User: The target is a response regulator from an Actinomycetes bacterium, with this sequence: MLYNSDEQKIVALVRDLLDASQLQVVFPKIEIINNAPDSALADFVIVNLEEFSDLIGEVRRLVPHAFILGYGPHGETEEAKKAAQAGADRVLPRSRFFRDPLSALARTT

The starting antibody Fv, with heavy chain (HC) and light chain (LC) each numbered sequentially, is: VH: QVQLQQSGPDVVRPGVSVKISCKGSGYTFTDYFIHWVKQSHAKSLEWIGVIYPRNGRTKYNQKFKGKAAITVDKSSSTAYLELARLTSEDSAIYYCASISYEDGDAYWGQGTSVTVSS VL: DIVLTQSPATLSVTPGDSVSLSCRASQTVFDYLHWYQQKSHESPRLLIKYASTLASGIPSRFSGSGSGTDFTLSINSVETEDFGMYFCQQAKNIPYTFGAGTKLELK

Predicted structure:
Amino acid sequence: MLYNSDEQKIVALVRDLLDASQLQVVFPKIEIINNAPDSALADFVIVNLEEFSDLIGEVRRLVPHAFILGYGPHGETEEAKKAAQAGADRVLPRSRFFRDPLSALARTT
Amino acid sequence: QVQLQQSGPDVVRPGVSVKISCKGSGYTFTDYFIHWVKQSHAKSLEWIGVIYPRNGRTKYNQKFKGKAAITVDKSSSTAYLELARLTSEDSAIYYCASISYEDGDAYWGQGTSVTVSS
Amino acid sequence: DIVLTQSPATLSVTPGDSVSLSCRASQTVFDYLHWYQQKSHESPRLLIKYASTLASGIPSRFSGSGSGTDFTLSINSVETEDFGMYFCQQAKNIPYTFGAGTKLELK
């Protein structure tokens, strides 16, 4: 499933103001949220792993159908494994994610 | 404790719309997903859609887009299902179900019979 | 849409028998598979949530197992109050879907 801003709801668990600003430029309809319940019925959920990695499990339960992407400061294998085990569909280093956020949300079912 | 009370049965003519209500009590309304399900006969359960009252978001079964509209009134802890342009195919029992986002427990209303007769 | 295939369609038993009901999904639903009981003229009642977790107030003679595509509802020592329809339901993908049900009836 490819992101389409006219038909799909995207939310981000992000507290960092610079990251939030960058996301809002790329995804004008993105909702920046700070708790798992606000992700309910979203189609795409972006998670800043430094800030909200502990919420991925709850988010997965709320949105079993959604694409969940986690991003972190480094491409660490252990952090990525924990996020994937918790329910993330994709994990990227922050620099890779912000280079092309649209392509990062492209699902390859 | 969690209780869902649905509106009474409707007998209507083809072409009209009906609005079914589902009033919840005994729980925090915004902590529960509200689903609607159609049952045409004992083995035919069809999911219509869901609303999450906390954020107002909905999802629909594509089969019911243009037929069904799900809304909530948070102040009265009531969910609504509106069915448009009724035909005999819409005759069924319609259930609301309240599902906790935290633990996944589900509670069902008693059902509302809709009969479309010419 | 994810198709849920339940078998058998009808299961005739004597009270005290132990039985298993099958639900097979057309693609993985992980553990987002729930089991419901529906008695004649009643609303569905949640028995098992997330494949294996007993719902509140449900007797321990009910249990669920499986993950992915193959799921089982087990009833250890059927009681007369257990007769009725049993449905599986997936909540992994929209639209959420139900199986056609297994009727549990007195032999």
């Amino acid at each position: 499933m490819l992101y389409n801003s006219d038909e799909q709801k995207i939310v981000a668990l992000v507290r960092d103001l610079l990251d939030a600003s960058q996301l809002q430029v790329v995804f004008p309809k993105i909702e920046i949220i700070n708790n798992a319940p606000d992700s309910a019925l979203a189609d795409f959920v972006i998670v800043n792993l430094e800030e909200f990695s502990d919420l991925i499990g709850e988010v997965r339960r709320l949105v079993p159908h959604a694409f969940i992407l986690g991003y972190g400061p480094h491409g660490e294998t252990e952090e990525a494994k924990k996020a994937a085990q918790a329910g993330a569909d994709r994990v990227l280093p922050r620099s890779r994610f912000f280079r092309d956020p649209l392509s990062a949300l492209a699902r390859t079912t | 404790q969690v209780q869902l009370q649905q509106s009474g049965p409707d007998v209507v003519r083809p072409g009209v719309s009906v609005k079914i209500s589902c009033k919840g009590s005994g729980y925090t309304f915004t902590d529960y997903f509200i689903h609607w399900v159609k049952q045409s006969h004992a083995k035919s359960l069809e999911w219509i859609g869901v609303i999450y009252p906390r954020n107002g978001r909905t999802k629909y079964n594509q089969k019911f887009k243009g037929k069904a509209a799900i809304t909530v009134d948070k102040s009265s802890s009531t969910a609504y299902l509106e069915l448009a342009r009724l035909t005999s195919e819409d005759s069924a029992i319609y259930y609301c179900a309240s599902i906790s986002y935290e633990d996944g427990d589900a509670y069902w209303g008693q059902g509302t019979s809709v009969t479309v007769s010419s | 849409d994810i198709v849920l295939t339940q078998s058998p369609a009808t299961l005739s038993v004597t009270p005290g028998d132990s039985v298993s009901l099958s639900c097979r999904a057309s693609q993985t639903v992980f553990d987002y598979l729930h089991w419901y009981q529906q008695k004649s003229h009643e609303s569905p009642r949640l028995l098992i949530k997330y494949a294996s977790t007993l719902a509140s107030g449900i007797p321990s003679r009910f249990s669920g197992s499986g993950s992915g595509t193959d799921f089982t509802l087990s009833i250890n020592s059927v009681e007369t109050e257990d007769f009725g329809m049993y449905f599986c339901q997936q909540a992994k993908n929209i639209p959420y879907t139900f199986g056609a049900g297994t009727k549990l009836e007195l032999k």

Expert: All structures and effects on binding here are computed, not measured.

User: Would HC T58→V, HC K59→R and LC K92→S likely compromise the hold on the target?

Expert: Yes, likely severely, and no reliable pose emerges. In the starting design, our reference, HC K59 lies against target L41 and forms a salt bridge with target D43. LC K92 hydrogen-bonds to the backbone at target P64 and H65, while HC T58 only grazes L41. Arginine keeps the charge but alters its shape, and serine is much shorter than lysine; no single change can be blamed.

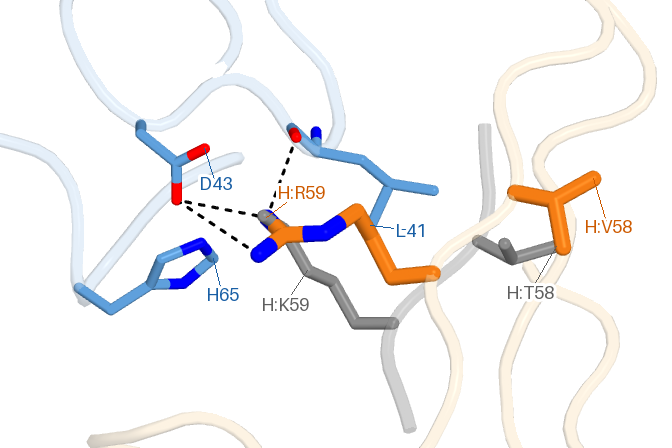
HC K59→R and T58→V near target L41, D43 and H65, with old side chains gray, new ones orange and target residues blue. The close-ups each come from a single predicted structure, whose polar contacts are dashed; the discussion ignores those that don't recur across predictions.

User: Relative to the reference, would LC Y32→D be expected to raise or lower binding?

Expert: Raise it, most likely, so this becomes the reference. The CDR-L1 tyrosine rests on target R60 and P64 and hydrogen-bonds to the R60 backbone; aspartate makes no lasting contact. Elsewhere, LC K92 lets go of target P64 and HC Y101 leaves target P37, but HC Y52 reaches target L62, and HC R54 and Y101 gain hydrogen bonds to target N35 and E58, respectively. The benefit may come from this resettling.

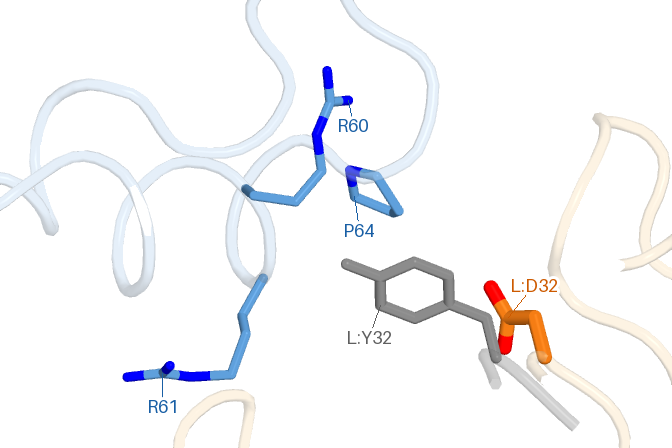
LC Y32→D near target R60, R61 and P64.

User: Would HC K59→H, LC K92→Y and LC N93→M help or hurt the interaction?

Expert: Hurt, badly, by the prediction. Histidine still touches target L41 and bonds to its backbone, but the salt bridge to target D43 is gone. LC Y92 makes a backbone hydrogen bond with target H65, which LC M93 merely brushes. The pose shifts and HC F33 loses target A40, so the new contacts apparently fail to cover the losses.

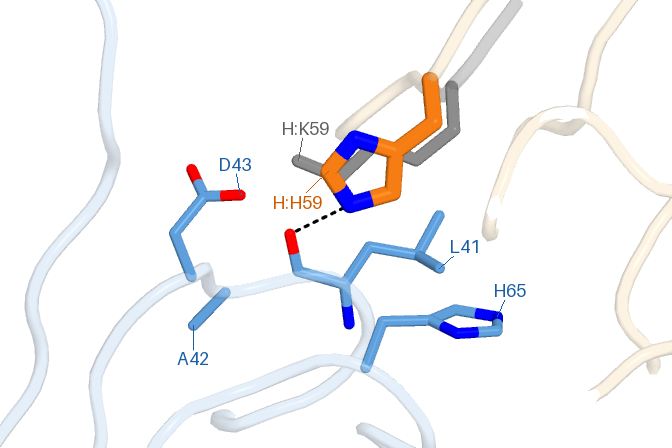
HC K59→H near target L41, A42, D43 and H65.

User: Will the target be bound less tightly after HC T58→I, LC N93→L and LC I94→Q?

Expert: Yes, far less tightly in the model, with no dependable pose. Of the original residues, only LC I94 has a substantial contact, against target H65. A polar glutamine may suit that spot poorly, though the other changes could contribute.

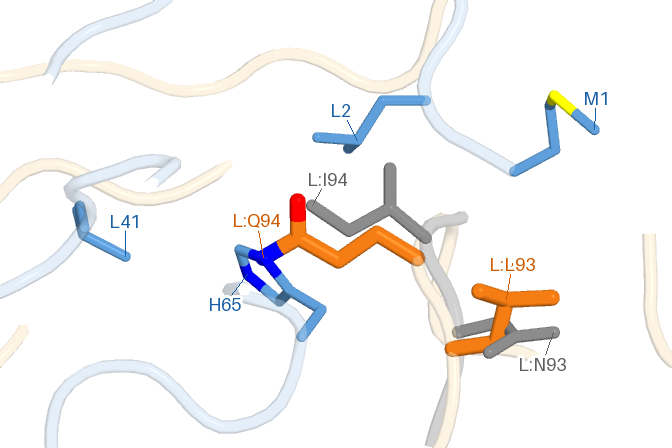
LC I94→Q and N93→L, overlaid on the earlier pose, near target M1, L2, L41 and H65.

User: Statement: HC Y52→I, N55→Q and Y101→T would impair recognition. True?

Expert: True, predicted recognition is greatly impaired and the placement becomes uncertain. In the reference, HC Y52 covers target A40, L41 and L62, HC N55 bonds to the A40 backbone, and HC Y101 meets target E58, R61 and L62. Removing both rings while lengthening the amide plausibly spoils this fit.

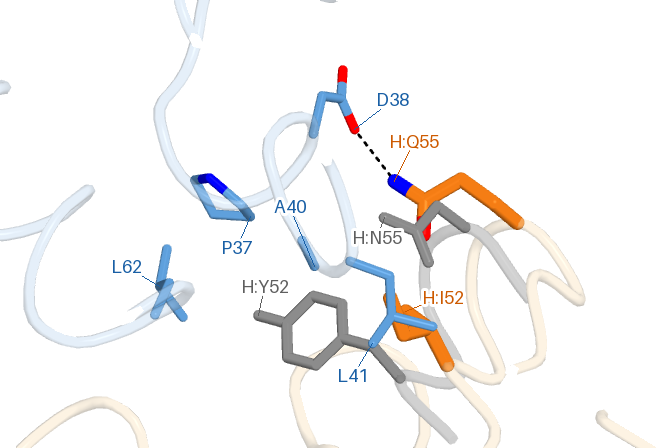
HC Y52→I and N55→Q near target P37, D38, A40, L41 and L62.

User: Is the mutant with HC P53→V, HC E102→P and LC K92→F a stronger or weaker binder than the reference?

Expert: Much weaker, as modelled, and it has no trustworthy pose. Contacts explain little: HC P53 has no stable one, LC K92 only skims target H65, and HC E102 sits near the like-charged target E58. Removing a proline from CDR-H2 and adding one to CDR-H3 may distort those loops.

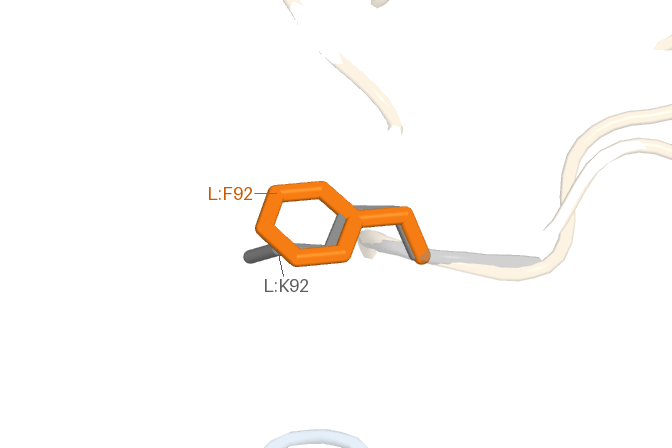
LC K92→F overlaid on the earlier pose, with no target residue close enough to draw.

User: Would HC R54→L, R57→K and E102→W likely compromise the hold?

Expert: Yes, likely by a lot; the model cannot place the antibody with confidence. HC R54 normally pairs with target D38, bonds to N35 and lies on P37, and leucine can make neither polar link. HC R57 pairs with target E31 and bonds to the backbone of target D38 and A40. Disturbing both arginines probably matters, though the bulky tryptophan may too.

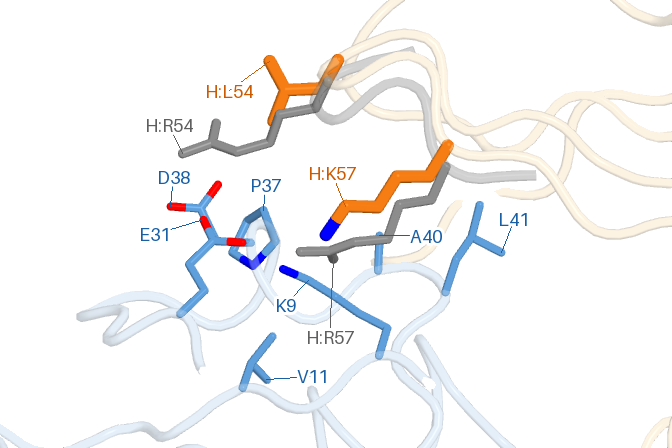
HC R57→K and R54→L near target K9, E31, P37, D38, A40 and L41.

User: Would HC R57→K alone be expected to raise or lower binding?

Expert: Lower it sharply, most likely, again without a reliable pose. Positive charge is therefore not enough here. Arginine's flat guanidinium group can serve target E31 and the backbone of target D38 and A40 at once, a network that lysine's shorter side chain and single amino group probably cannot span.

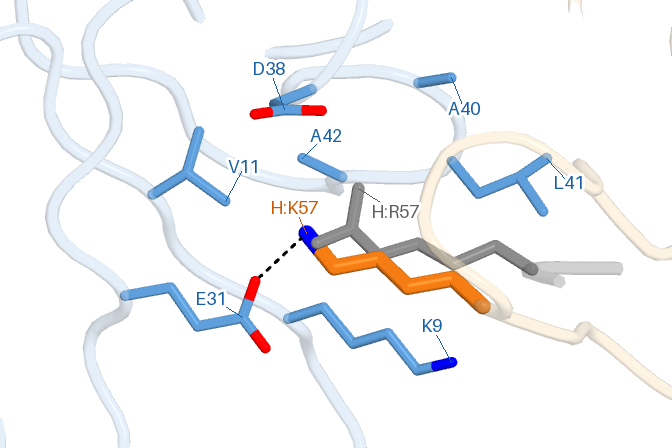
HC R57→K near target K9, E31, D38, A40 and L41.

User: Would HC Y52→F, HC I99→T and LC Y96→Q help or hurt?

Expert: Help, the model predicts, and this mutant is the new reference. HC F52 keeps a ring on target A40 and L41 but loses L62. HC T99 and LC Q96 make no persistent contact, and their predecessors make little or none. LC Y50 now meets target R61, and LC K92 regains its bond to the target P64 backbone, though it nears the like-charged R60. HC Y101 loses its bond to target E58. The gain may be indirect and belongs to the set.

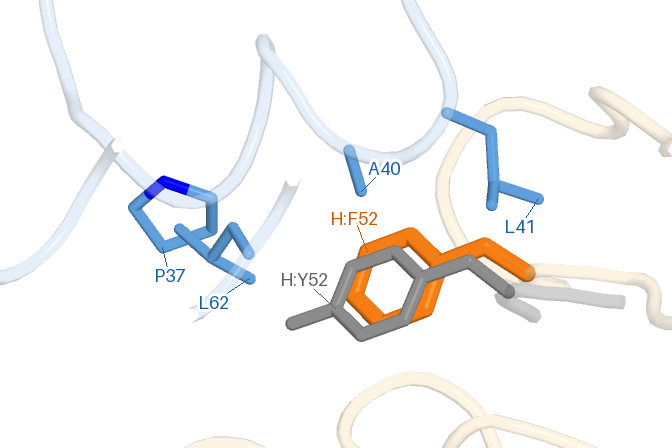
HC Y52→F near target P37, A40, L41 and L62.

User: Will the target be bound less tightly after HC F33→G, R57→W and K59→S?

Expert: Yes, predicted binding falls steeply, with no credible pose. Glycine removes the CDR-H1 ring that covers target A40, L41 and L62, and neither tryptophan nor serine can supply the salt bridges to target E31 and D43. Any of these losses could be serious.

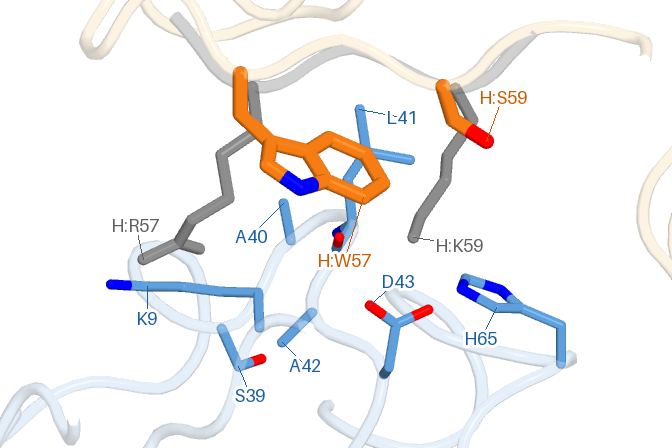
HC R57→W and K59→S, overlaid on the earlier pose, near target K9, A40, L41 and D43.

User: Statement: HC F52→Y, LC K92→Y and LC I94→F would impair recognition. True?

Expert: True, and heavily, according to the prediction. HC Y52 keeps target A40 and L41. LC Y92 leans on target H65 without lysine's backbone bonds to P64 and H65, while LC F94 leaves H65 and only grazes target L41. HC Y101 gains links to target E58 and R61, but HC F33 loses target L62 and LC Y50 loses R61. The loosened CDR-L3 grip is one possible cause.

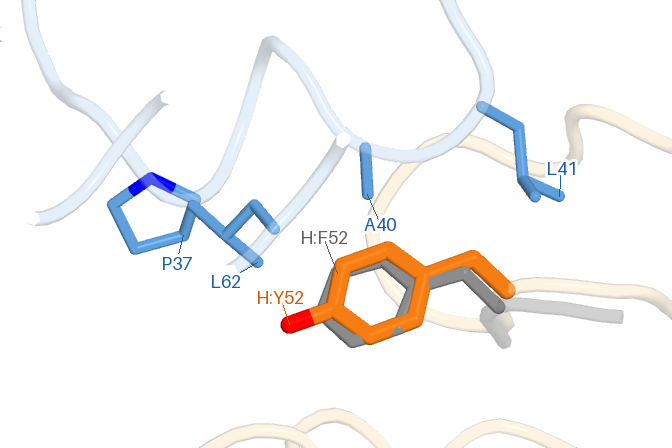
HC F52→Y near target P37, A40, L41 and L62.

User: Is the mutant with HC K59→R, HC Y101→R and LC Y50→S stronger or weaker?

Expert: Far weaker in the prediction, with no convincing pose. It gives up the HC Y101 ring on target P37 and L62 and the LC Y50 ring on target R61, and alters the partner of target D43. A charged arginine probably suits the nonpolar P37 and L62 poorly, but that effect is not isolated.

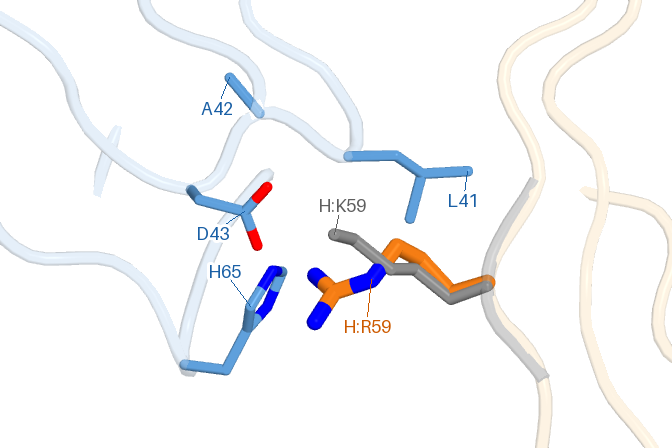
HC K59→R, overlaid on the earlier pose, near target L41, A42, D43 and H65.

User: Would HC I34→M, LC D32→F and LC I94→F likely compromise the hold?

Expert: Unlikely; the hold would probably tighten, making this the reference. LC F32 rests on target R60 and P64, where aspartate hardly reaches. LC F94 spans target L41 and H65, where isoleucine meets only H65. HC M34 makes no stable contact. HC Y101 regains its bond to target E58, and LC K92 no longer sits near R60. Extra packing plausibly helps, though LC F94 also appears in the poorer mutant with LC Y92, so its value may depend on its neighbours.

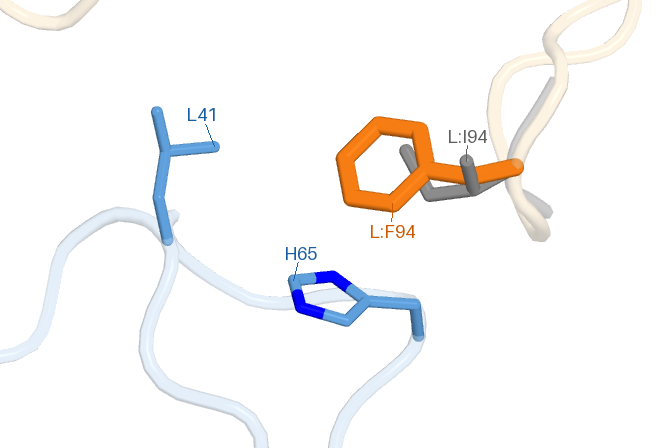
LC I94→F near target L41 and H65.

User: Would HC K59→F be expected to raise or lower binding?

Expert: Lower it greatly, most likely. Phenylalanine keeps neither the salt bridge to target D43 nor the contact with target L41, and HC R57 moves off target K9. This lone change suggests that the site wants a slender, positive side chain.

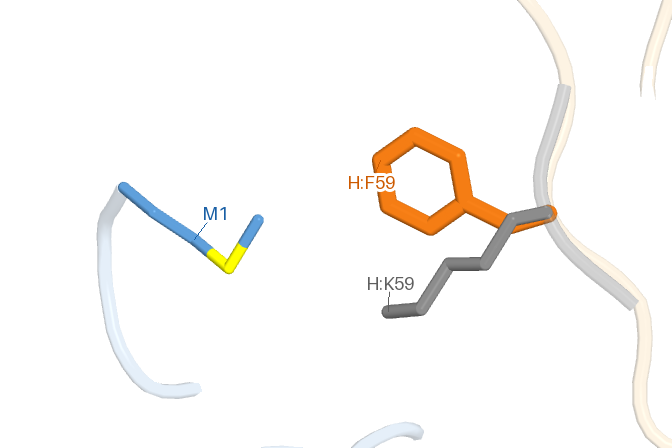
HC K59→F, with the old binder overlaid on the new pose, and target M1.

User: Would HC F33→I, V50→D and R57→K help or hurt?

Expert: Hurt considerably, as computed, leaving the pose uncertain. HC R57→K is damaging even alone in an earlier reference. In addition, isoleucine shrinks the cover over target A40, L41 and L62, and aspartate puts a charge where valine touches the nonpolar L41.

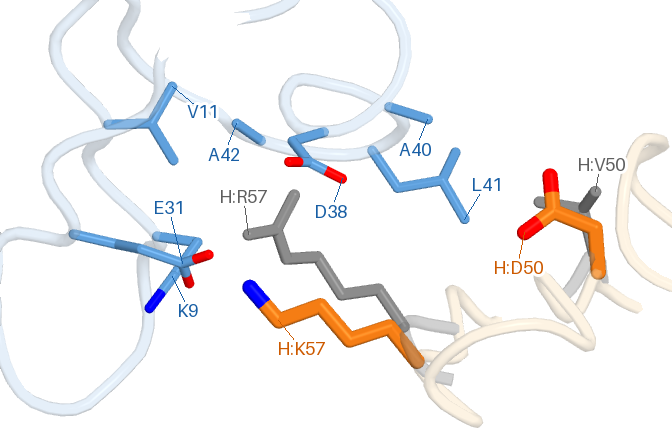
HC R57→K and V50→D, overlaid on the earlier pose, near target K9, E31, D38, A40 and L41.

User: Will the target be bound less tightly after HC F33→Y, HC F52→D and LC F32→V?

Expert: Yes, much less tightly, the model suggests, and no pose is secure. A hydroxyl and a charge arrive where both HC rings meet target A40 and L41, which may be costly to bury. Valine removes the ring on target R60 and P64, but an earlier reference does well without one, so the HC changes are the likelier cause.

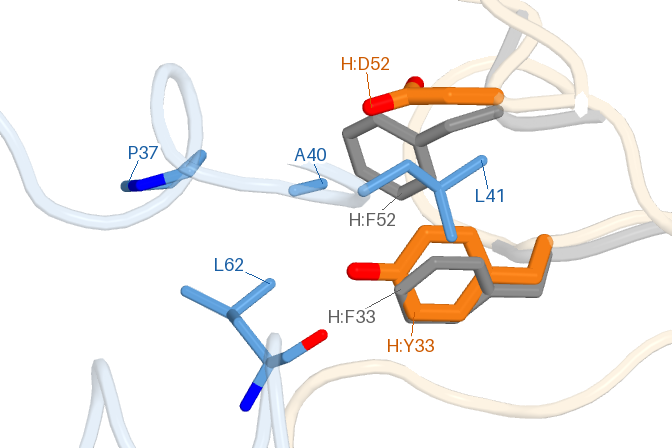
HC F33→Y and F52→D, overlaid on the earlier pose, near target P37, A40, L41 and L62.

User: Statement: HC R57→L, HC Y101→F and LC Y50→F would impair recognition. True?

Expert: True, modelled recognition suffers greatly. HC L57 still touches target K9 and L41 but loses the E31 salt bridge and both backbone bonds. HC F101 lies on target P37 and L62, without the hydroxyl that reaches E58. LC F50 and F32 gain packing on target R61, which apparently cannot replace the polar links.

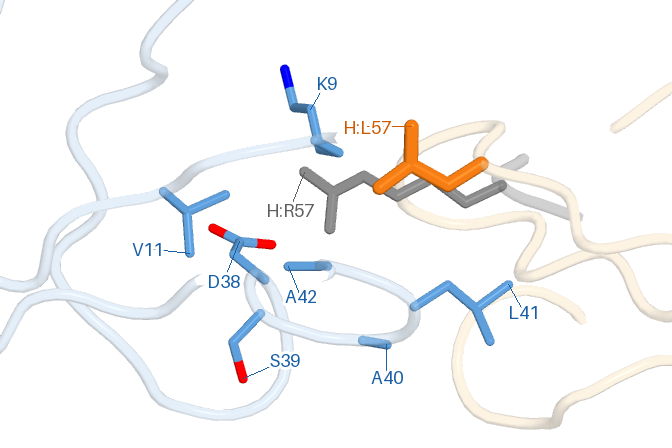
HC R57→L near target K9, D38, A40 and L41.

User: Which design is best overall, and what does this target want?

Expert: The last reference, predicted to bind far better than the start and with a confident pose. It carries HC I34→M, Y52→F and I99→T, and LC Y32→F, I94→F and Y96→Q: VH: QVQLQQSGPDVVRPGVSVKISCKGSGYTFTDYFMHWVKQSHAKSLEWIGVIFPRNGRTKYNQKFKGKAAITVDKSSSTAYLELARLTSEDSAIYYCASTSYEDGDAYWGQGTSVTVSS VL: DIVLTQSPATLSVTPGDSVSLSCRASQTVFDFLHWYQQKSHESPRLLIKYASTLASGIPSRFSGSGSGTDFTLSINSVETEDFGMYFCQQAKNFPQTFGAGTKLELK

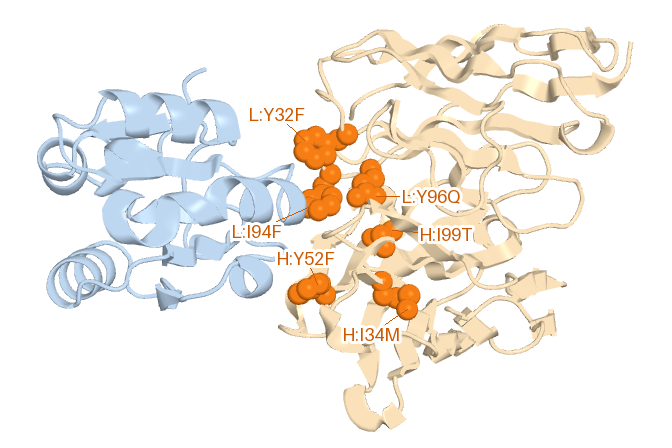
The final complex, with the target pale blue, the binder pale orange and side chains that differ from the start as orange spheres.

The predictions favor nonpolar cover for target A40, L41 and L62, supplied by HC F33, V50, F52 and Y101. Around it they favor precise polar partners: HC R57 for target E31 and the D38 and A40 backbone, HC K59 for target D43, HC R54 for target D38 and N35, and HC N55 for the A40 backbone. At the other edge, they favor LC F32 on target R60 and P64, LC F94 on target L41 and H65, and LC K92 along the P64 and H65 backbone.

The clearest things to avoid are lysine at HC 57 and phenylalanine at HC 59, each tested alone. Combined changes also argue against any other replacement tried at those positions, against stripping the HC rings or replacing LC K92, and against putting acidic side chains on target L41.